The target is an SprT-like domain-containing protein from Acidobacteriota.

Target sequence: MLVTVRHQAQAILRAAGWDLRPCPIVWSPRMSRCAGLFVVEKDRRGVWHPEIRLSIPLLRRRDRAWPVQVCGCHCRTPEEVVRRILEHELIHYKLWAEGVDFGHTDRFRQLAWEAFQHSAITHGIGHEEP

Starting nanobody (both chains are numbered sequentially): QVQLVESGGGLVQAGGSLRLSCAASGYISGLKNMGWYRQAPGKERELVAGISVYSSRTYYADSVKGRFTISRDNAKNTVYLQMNSLKPEDTAVYYCAAIRIGYGITTYWGQGTQVTVSS

Predicted structure:
Amino acid sequence: MLVTVRHQAQAILRAAGWDLRPCPIVWSPRMSRCAGLFVVEKDRRGVWHPEIRLSIPLLRRRDRAWPVQVCGCHCRTPEEVVRRILEHELIHYKLWAEGVDFGHTDRFRQLAWEAFQHSAITHGIGHEEP
Amino acid sequence: QVQLVESGGGLVQAGGSLRLSCAASGYISGLKNMGWYRQAPGKERELVAGISVYSSRTYYADSVKGRFTISRDNAKNTVYLQMNSLKPEDTAVYYCAAIRIGYGITTYWGQGTQVTVSS
Repeated sequence: MLVTVRHQAQAILRAAGWDLRPCPIVWSPRMSRCAGLFVVEKDRRGVWHPEIRLSIPLLRRRDRAWPVQVCGCHCRTPEEVVRRILEHELIHYKLWAEGVDFGHTDRFRQLAWEAFQHSAITHGIGHEEP
Repeated sequence: QVQLVESGGGLVQAGGSLRLSCAASGYISGLKNMGWYRQAPGKERELVAGISVYSSRTYYADSVKGRFTISRDNAKNTVYLQMNSLKPEDTAVYYCAAIRIGYGITTYWGQGTQVTVSS
């Protein structure tokens, strides 16, 4: 039985010891350029809302050749691909929650390696996020 | 609970090479990765290079890619940092680190070894 991406993200945060509230995660059917994206948008009341978006076209493909490199990790299943993308987007979330530059900074690269052993900050599938 | 002993630092002219070593002992079961961090005067400590204990995956900071090589001798629980084409901006105290993951991230640190690169 597949674990939902929300449950998977919660497990990732707990294993890393990051004391953060769950970040909303949505599957996007129109997102065809990037495999994952971390977005922060201000609502009409001035409150900032973080969100992780996952690409249906890129992450739920049935015709992919395996293995595939994602974040510098060899992935052999769609579930492994989704996990590596989630791990990457959750680093953006952690840095944003810390109130610092949440782009692909040296701090981002350091966290990606320390927590998840990602040897690259590029997704390796689709285009790189901005 | 984990002891890390560094060696190999020193003074070298720009363009030269040094090889750092770090031997791990104590309760080393379950370590996920080992690596090298550095801290220059007035700067924050930064990750320089890392190596996975369980795979061949490695990490290099952009500033050292192509010049530094990390390696591990599994039999000796020792990691090495080969530093070639050294530049004055590589001058720093270099720290060996080992990371364990479980209920958070725990980092074990060595004492540090000084690397000084002169013009």

All structures and binding outcomes here are computed, and none has been measured.

## Mutant 1

What does S52M/R57N/T58L in the binder's CDR2 do?

Result: Computed binding goes down, and the starting nanobody stays. M52 gains contact with target W113 and Q117, while L58, like threonine, only grazes the target. N57 keeps arginine's hydrogen bond to the target Q117 backbone and adds one to S119, but gives up packing against C73 and W113. No single mutation can be blamed.

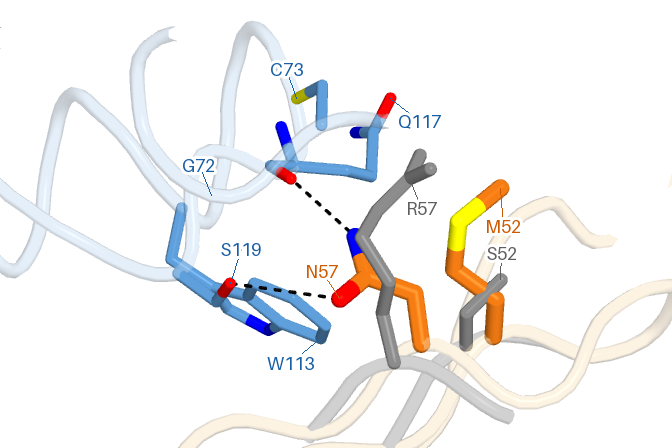
R57N and S52M near target G72, C73, W113, Q117 and S119, with old side chains gray, new ones orange and target residues blue. Here and below, any dashes link polar atoms that lie close in one sampled model; the text follows the consensus of the predictions, so the two can differ.

## Mutant 2

What about R57N alone?

Result: It outperforms the start in silico and becomes the best design so far. R57 lay close to the like-charged target R84. Neutral N57 hydrogen-bonds to the backbones of target G72 and Q117 and rests against W113, so less repulsion and a better polar fit probably help. Binder G102 and I105 also gain contacts with target A15 and A16, respectively. Mutant 1's loss therefore seems to come from S52M, T58L or both.

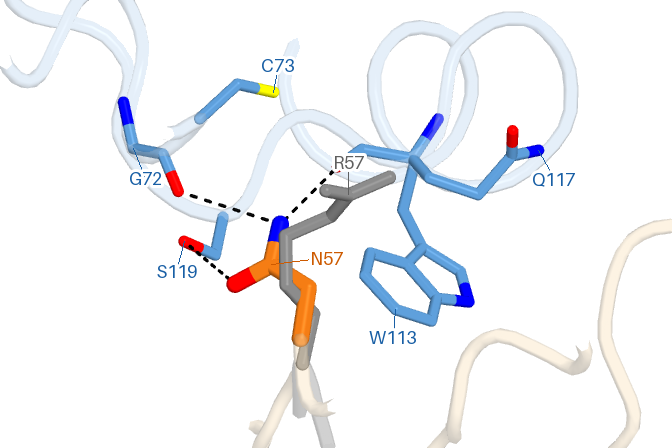
R57N beside target G72, C73, W113, Q117 and S119.

## Mutant 3

How does N33P/S52A/Y103G, spanning all three CDRs, fare?

Result: It is expected to be a stronger binder, and all three mutations are carried forward. P33 keeps asparagine's contact with target W113 and adds Q117. A52 sits against Q117, which serine only brushed. Position 103 stays marginal to target R14 and A15. A closer fit around Q117 may explain the gain.

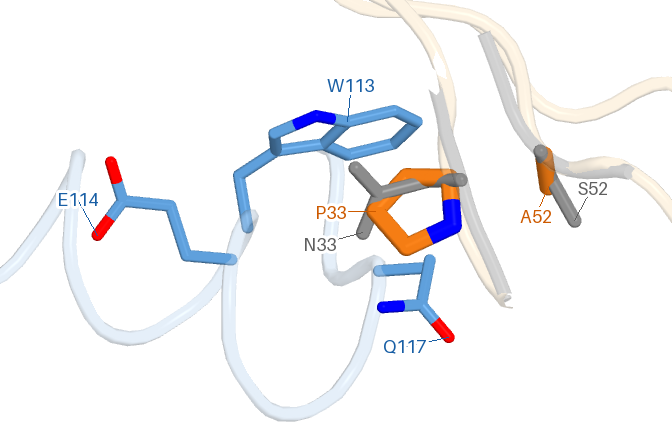
N33P and S52A with target W113, E114 and Q117.

## Mutant 4

What happens with K32A in CDR1?

Result: It is predicted to destabilize the complex greatly and is dropped. K32 only skimmed target Q117, and alanine makes no lasting contact. Binder A52 also loses Q117, while I101 and G102 lose target A15. These wider losses suggest that position 32 helps arrange the neighboring loops.

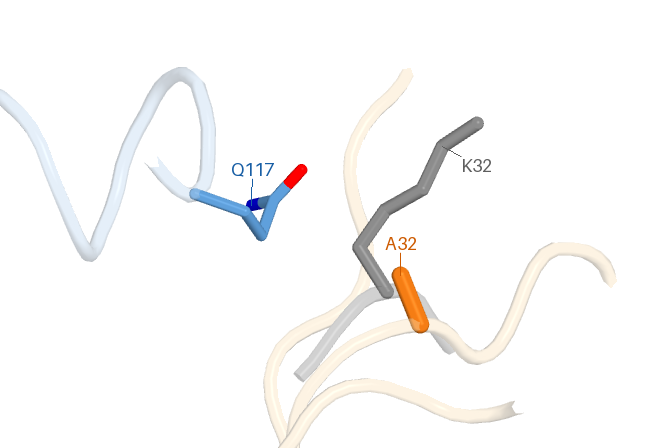
K32A next to target Q117.

## Mutant 5

What is the effect of Y59F/G102V/G104S in CDR2 and CDR3?

Result: Computed binding is about unchanged, so mutant 3 remains the best design so far. F59 keeps the aromatic contact with target W113 and adds R109. S104 preserves glycine's backbone hydrogen bond to target A15, but V102 loses its own, and binder I101 slips off A15. Gains and losses may cancel.

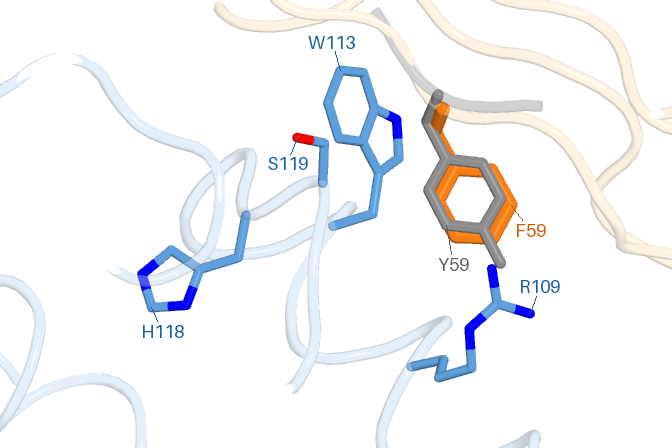
Y59F with target R109, W113, H118 and S119.

## Mutant 6

How does Y59K/I99V/G102M/I105M, mostly in CDR3, compare?

Result: It underperforms in silico and is set aside. K59 still meets target W113, and V99 still meets E114. M105 extends isoleucine's contacts with target A16 and A115 to W18 and E114. However, M102 gives up the backbone bond to target A15, and binder I101 loses A15 too. Mutant 5 tolerated those losses, so another cause is likely, perhaps trading the ring at 59 for a positive charge near target R109.

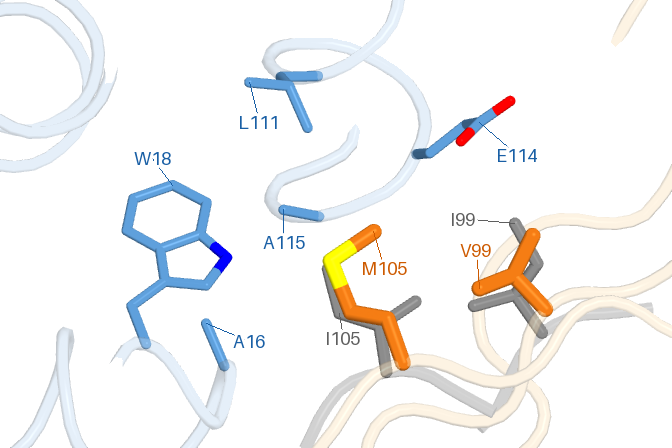
I105M and I99V among target A16, W18, L111, E114 and A115.

## Mutant 7

What follows from K32T/N57Q/Y59D/G102E?

Result: A much weaker binder is expected, and nothing is kept. D59 forms a salt bridge with target R109, and T32 grazes Q117 as lysine did. The longer Q57 retains hydrogen bonds to target G72 and S119 but misses the Q117 backbone. E102 and binder I101 both lose target A15. The salt bridge apparently cannot offset the other changes.

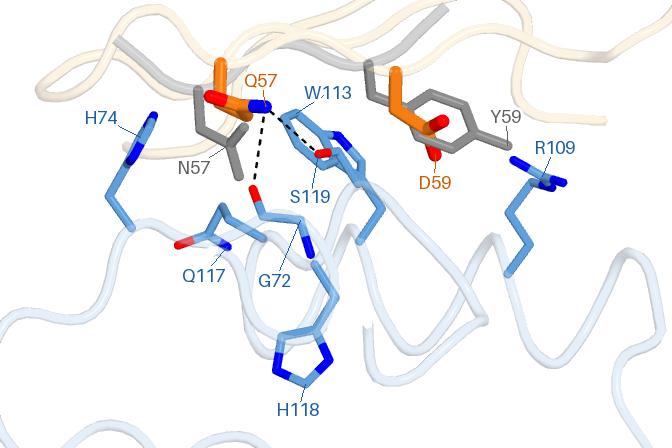
N57Q and Y59D with target G72, R109, W113, Q117 and S119.

## Mutant 8

What does G103Y/G104L/I105Y do in CDR3?

Result: Computed binding falls sharply, and the mutant is discarded. L104 loses glycine's backbone bond to target A15, and Y105 keeps A16 but loses A115. Y103 remains peripheral, as it was in the start. Bulk at 104 or 105 may keep the loop from lying close to the target's helices.

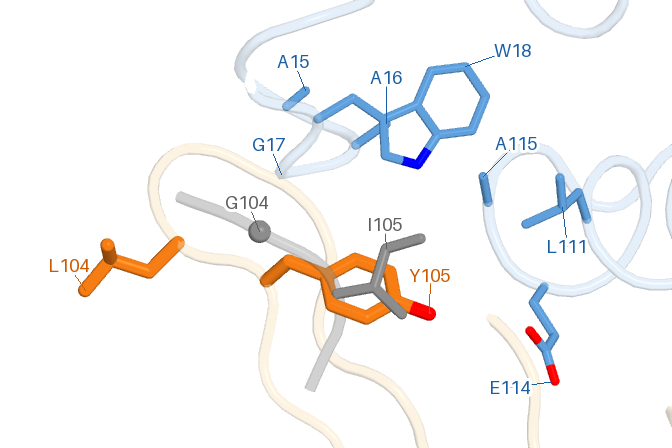
I105Y and G104L near target A15, A16, W18 and A115.

## Mutant 9

How does CDR2 respond to G50P/N57H/T58K/Y59R?

Result: The mutant underperforms severely in silico and is dropped. It has no reliable modelled placement, so its contacts are unknown. Previously, binder G50, T58 and Y59 bordered target W113, and N57 bonded to G72, Q117 and S119. Proline could distort the binder's strand, or the added positive charges could repel target R109.

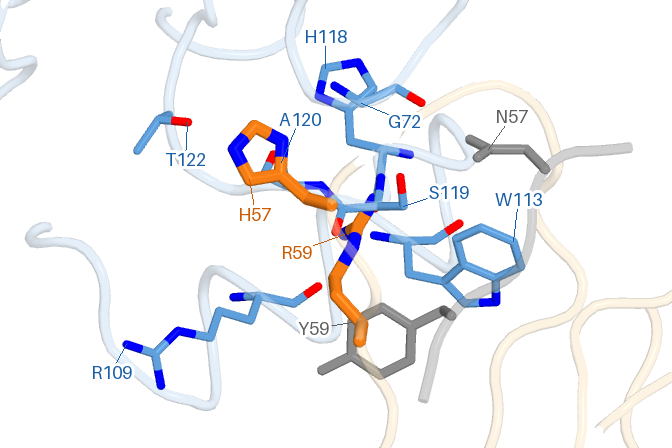
N57H and Y59R, laid onto the earlier design's pose, with target G72, R109, W113 and S119.

## Mutant 10

What comes of N57I/G102E/G104N/I105T?

Result: These mutations are predicted to destabilize the complex substantially, so none is retained. I57 lies against target C73 and W113, but its side chain cannot make asparagine's hydrogen bonds. T105 trades packing for a bond to the target A16 backbone, while binder I101, E102 and N104 all lose A15. Weakening CDR2 and CDR3 together is the likely cost.

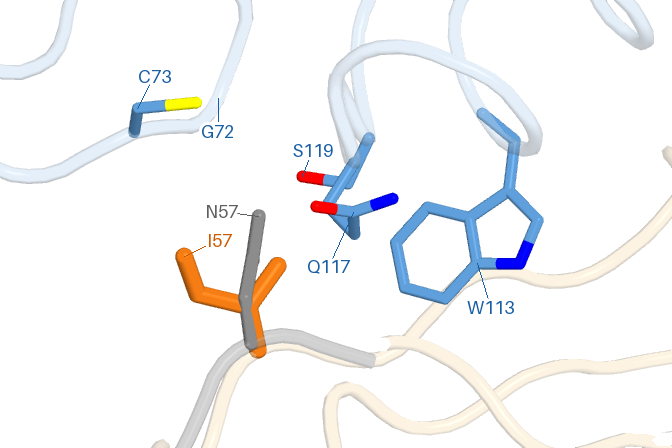
N57I beside target G72, C73, W113, Q117 and S119.

## Mutant 11

What does N57Y do by itself?

Result: It is expected to be a weaker binder, so N57 stays. Tyrosine covers target C73 and W113 and bonds to the H74 backbone, but forfeits the bonds to G72, Q117 and S119. This site appears to value a compact amide over a larger contact surface.

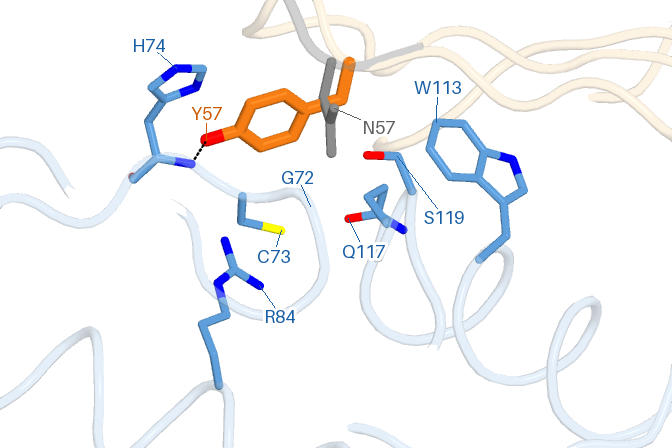
N57Y with target G72, C73, H74, W113, Q117 and S119.

## Mutant 12

How does G50R/Y59E/G102S perform?

Result: Computed binding drops steeply, and the mutations are left behind. The model cannot place this binder with confidence. G50 and Y59 had flanked target W113, and G102 had bonded to A15. As in mutant 9, position 50 gains a side chain where there may be little room.

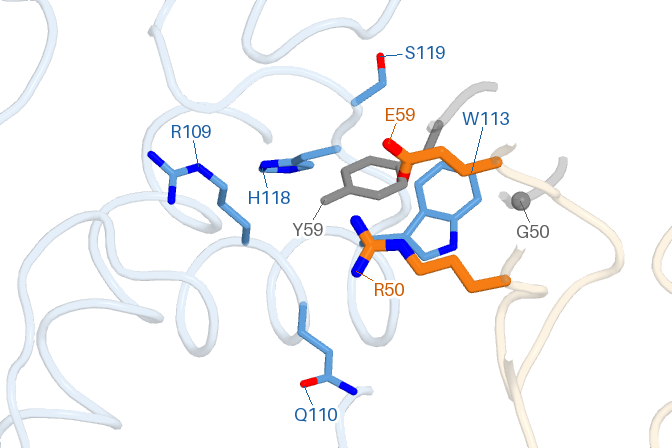
Y59E and G50R with target R109, Q110 and W113.

## Mutant 13

What changes with T58V in CDR2?

Result: It performs about the same in silico and is not adopted. The similarly shaped threonine and valine both just brush target W113 and S119, so the hydroxyl seems dispensable.

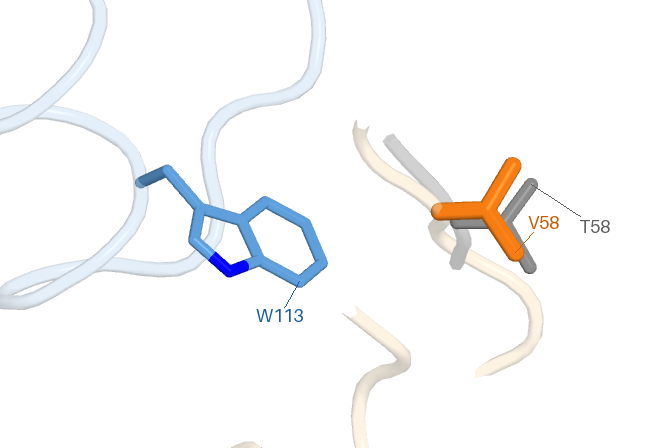
T58V near target W113.

## Mutant 14

What about G50F/N57Q/I99Y/G102W?

Result: A far weaker binder is expected, and it is discarded. Its position on the target is uncertain. Large rings replace binder G50 by target W113, I99 by E114 and G102 by A15, so crowding is plausible. Every mutant altering G50 has lost a dependable pose, although none changes it alone.

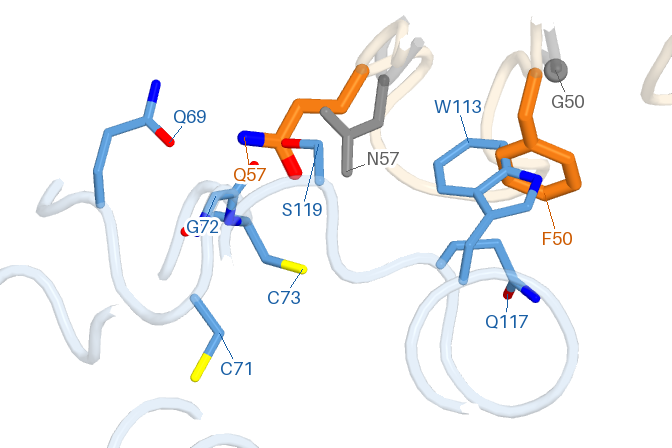
N57Q and G50F, laid onto the earlier design's pose, with target G72, C73, W113, Q117 and S119.

## Mutant 15

What happens when P33N restores the original CDR1 residue?

Result: Computed binding holds roughly steady, and P33 stays. Asparagine keeps target W113 and exchanges proline's Q117 contact for a hydrogen bond to the E114 backbone. Mutant 3's gain thus probably owes more to S52A or Y103G.

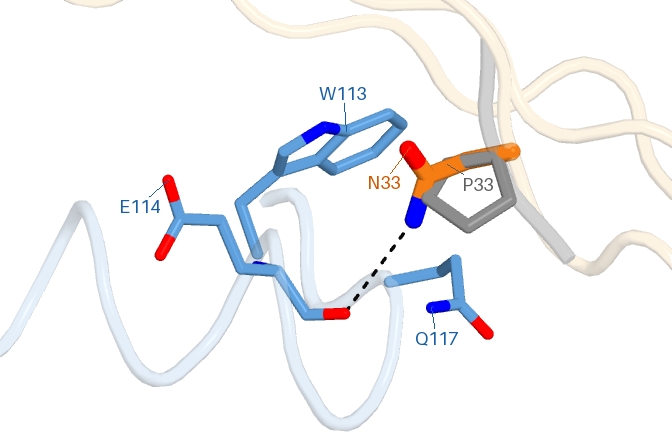
P33N with target W113, E114 and Q117.

## Mutant 16

What does A52G do in CDR2?

Result: It is predicted to destabilize the complex, so alanine is retained. Without the methyl group, position 52 loses target Q117 and only skims W113. Binder I101 also loses target A15. Alanine seems to fill a small space that glycine leaves empty.

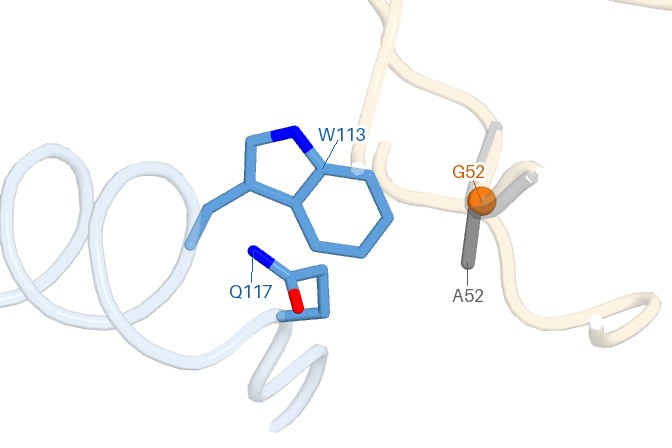
A52G beside target W113 and Q117.

## Mutant 17

How does P33Y/Y59T/I99F/I105K turn out?

Result: It underperforms by a wide margin in silico and is dropped. The binder shifts: F99 moves from target E114 to W113, and K105 loses A16 and scarcely reaches A115. Y33 and T59 still touch W113, and the framework gains contacts. Yet binder A52 and N57 lose target Q117, and I101 loses A15. The new rings may push the binder out of register.

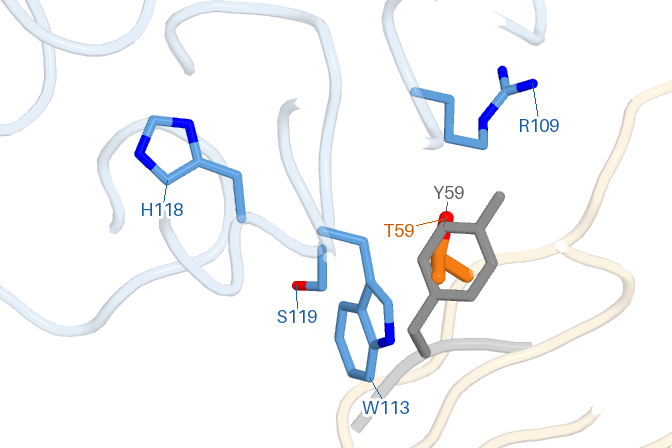
Y59T with target R109, W113, H118 and S119.

## Mutant 18

What is the effect of K32N/S56P/I101L/G103Y?

Result: Computed binding goes up, and all four mutations are kept. N32 nestles against target Q117 and hydrogen-bonds to it, where lysine only grazed it. L101 keeps target A15 and trades A115 for A16 and F116. Binder P33 gains target E114, while I105 loses A115. P56 makes no lasting contact, and Y103 stays peripheral. N32 and L101 are plausible contributors, but neither is tested alone.

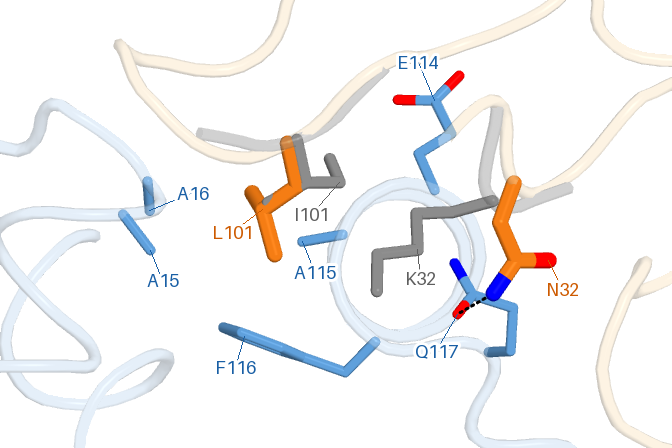
I101L and K32N with target A15, A16, A115, F116 and Q117.

## What the target wants

Mutant 18 is the best design overall. It differs from the start by K32N/N33P/S52A/S56P/R57N/I101L and is expected to be a much stronger binder, with a confidently modelled interface.

Final sequence: QVQLVESGGGLVQAGGSLRLSCAASGYISGLNPMGWYRQAPGKERELVAGIAVYSPNTYYADSVKGRFTISRDNAKNTVYLQMNSLKPEDTAVYYCAAIRLGYGITTYWGQGTQVTVSS

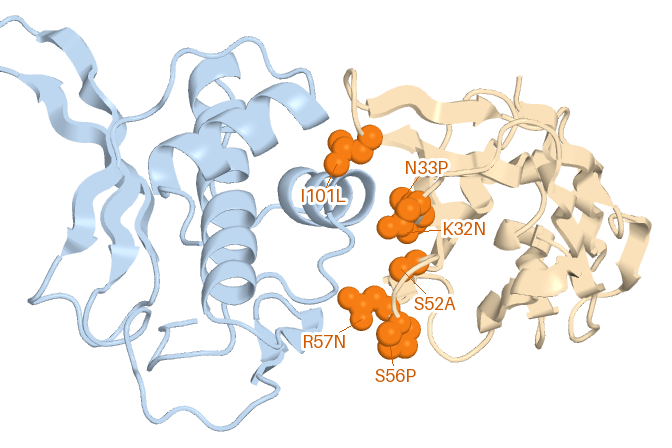
The final complex, with the target pale blue, the binder pale orange and side chains that differ from the start as orange spheres.

The predictions favor a close fit around target W113 and Q117. The clearest choices are asparagine at binder position 57, bonding to the target G72 and Q117 backbones, and a small alanine at 52. Asparagine suits position 32, proline or asparagine suits 33, and tyrosine or phenylalanine at 59 covers target W113 and R109. Binder Y37 and I99 meet target E114 throughout the best designs.

At target A15 and A16, the predictions favor aliphatic side chains at binder 101 and 105, with small residues at 102 and 104 that allow backbone hydrogen bonds.

They disfavor arginine or tyrosine at 57, glycine at 52 and alanine at 32. With less certainty, because the mutations come in groups, they also argue against replacing G50, putting a charge at 59, or adding bulk at 99 and 104.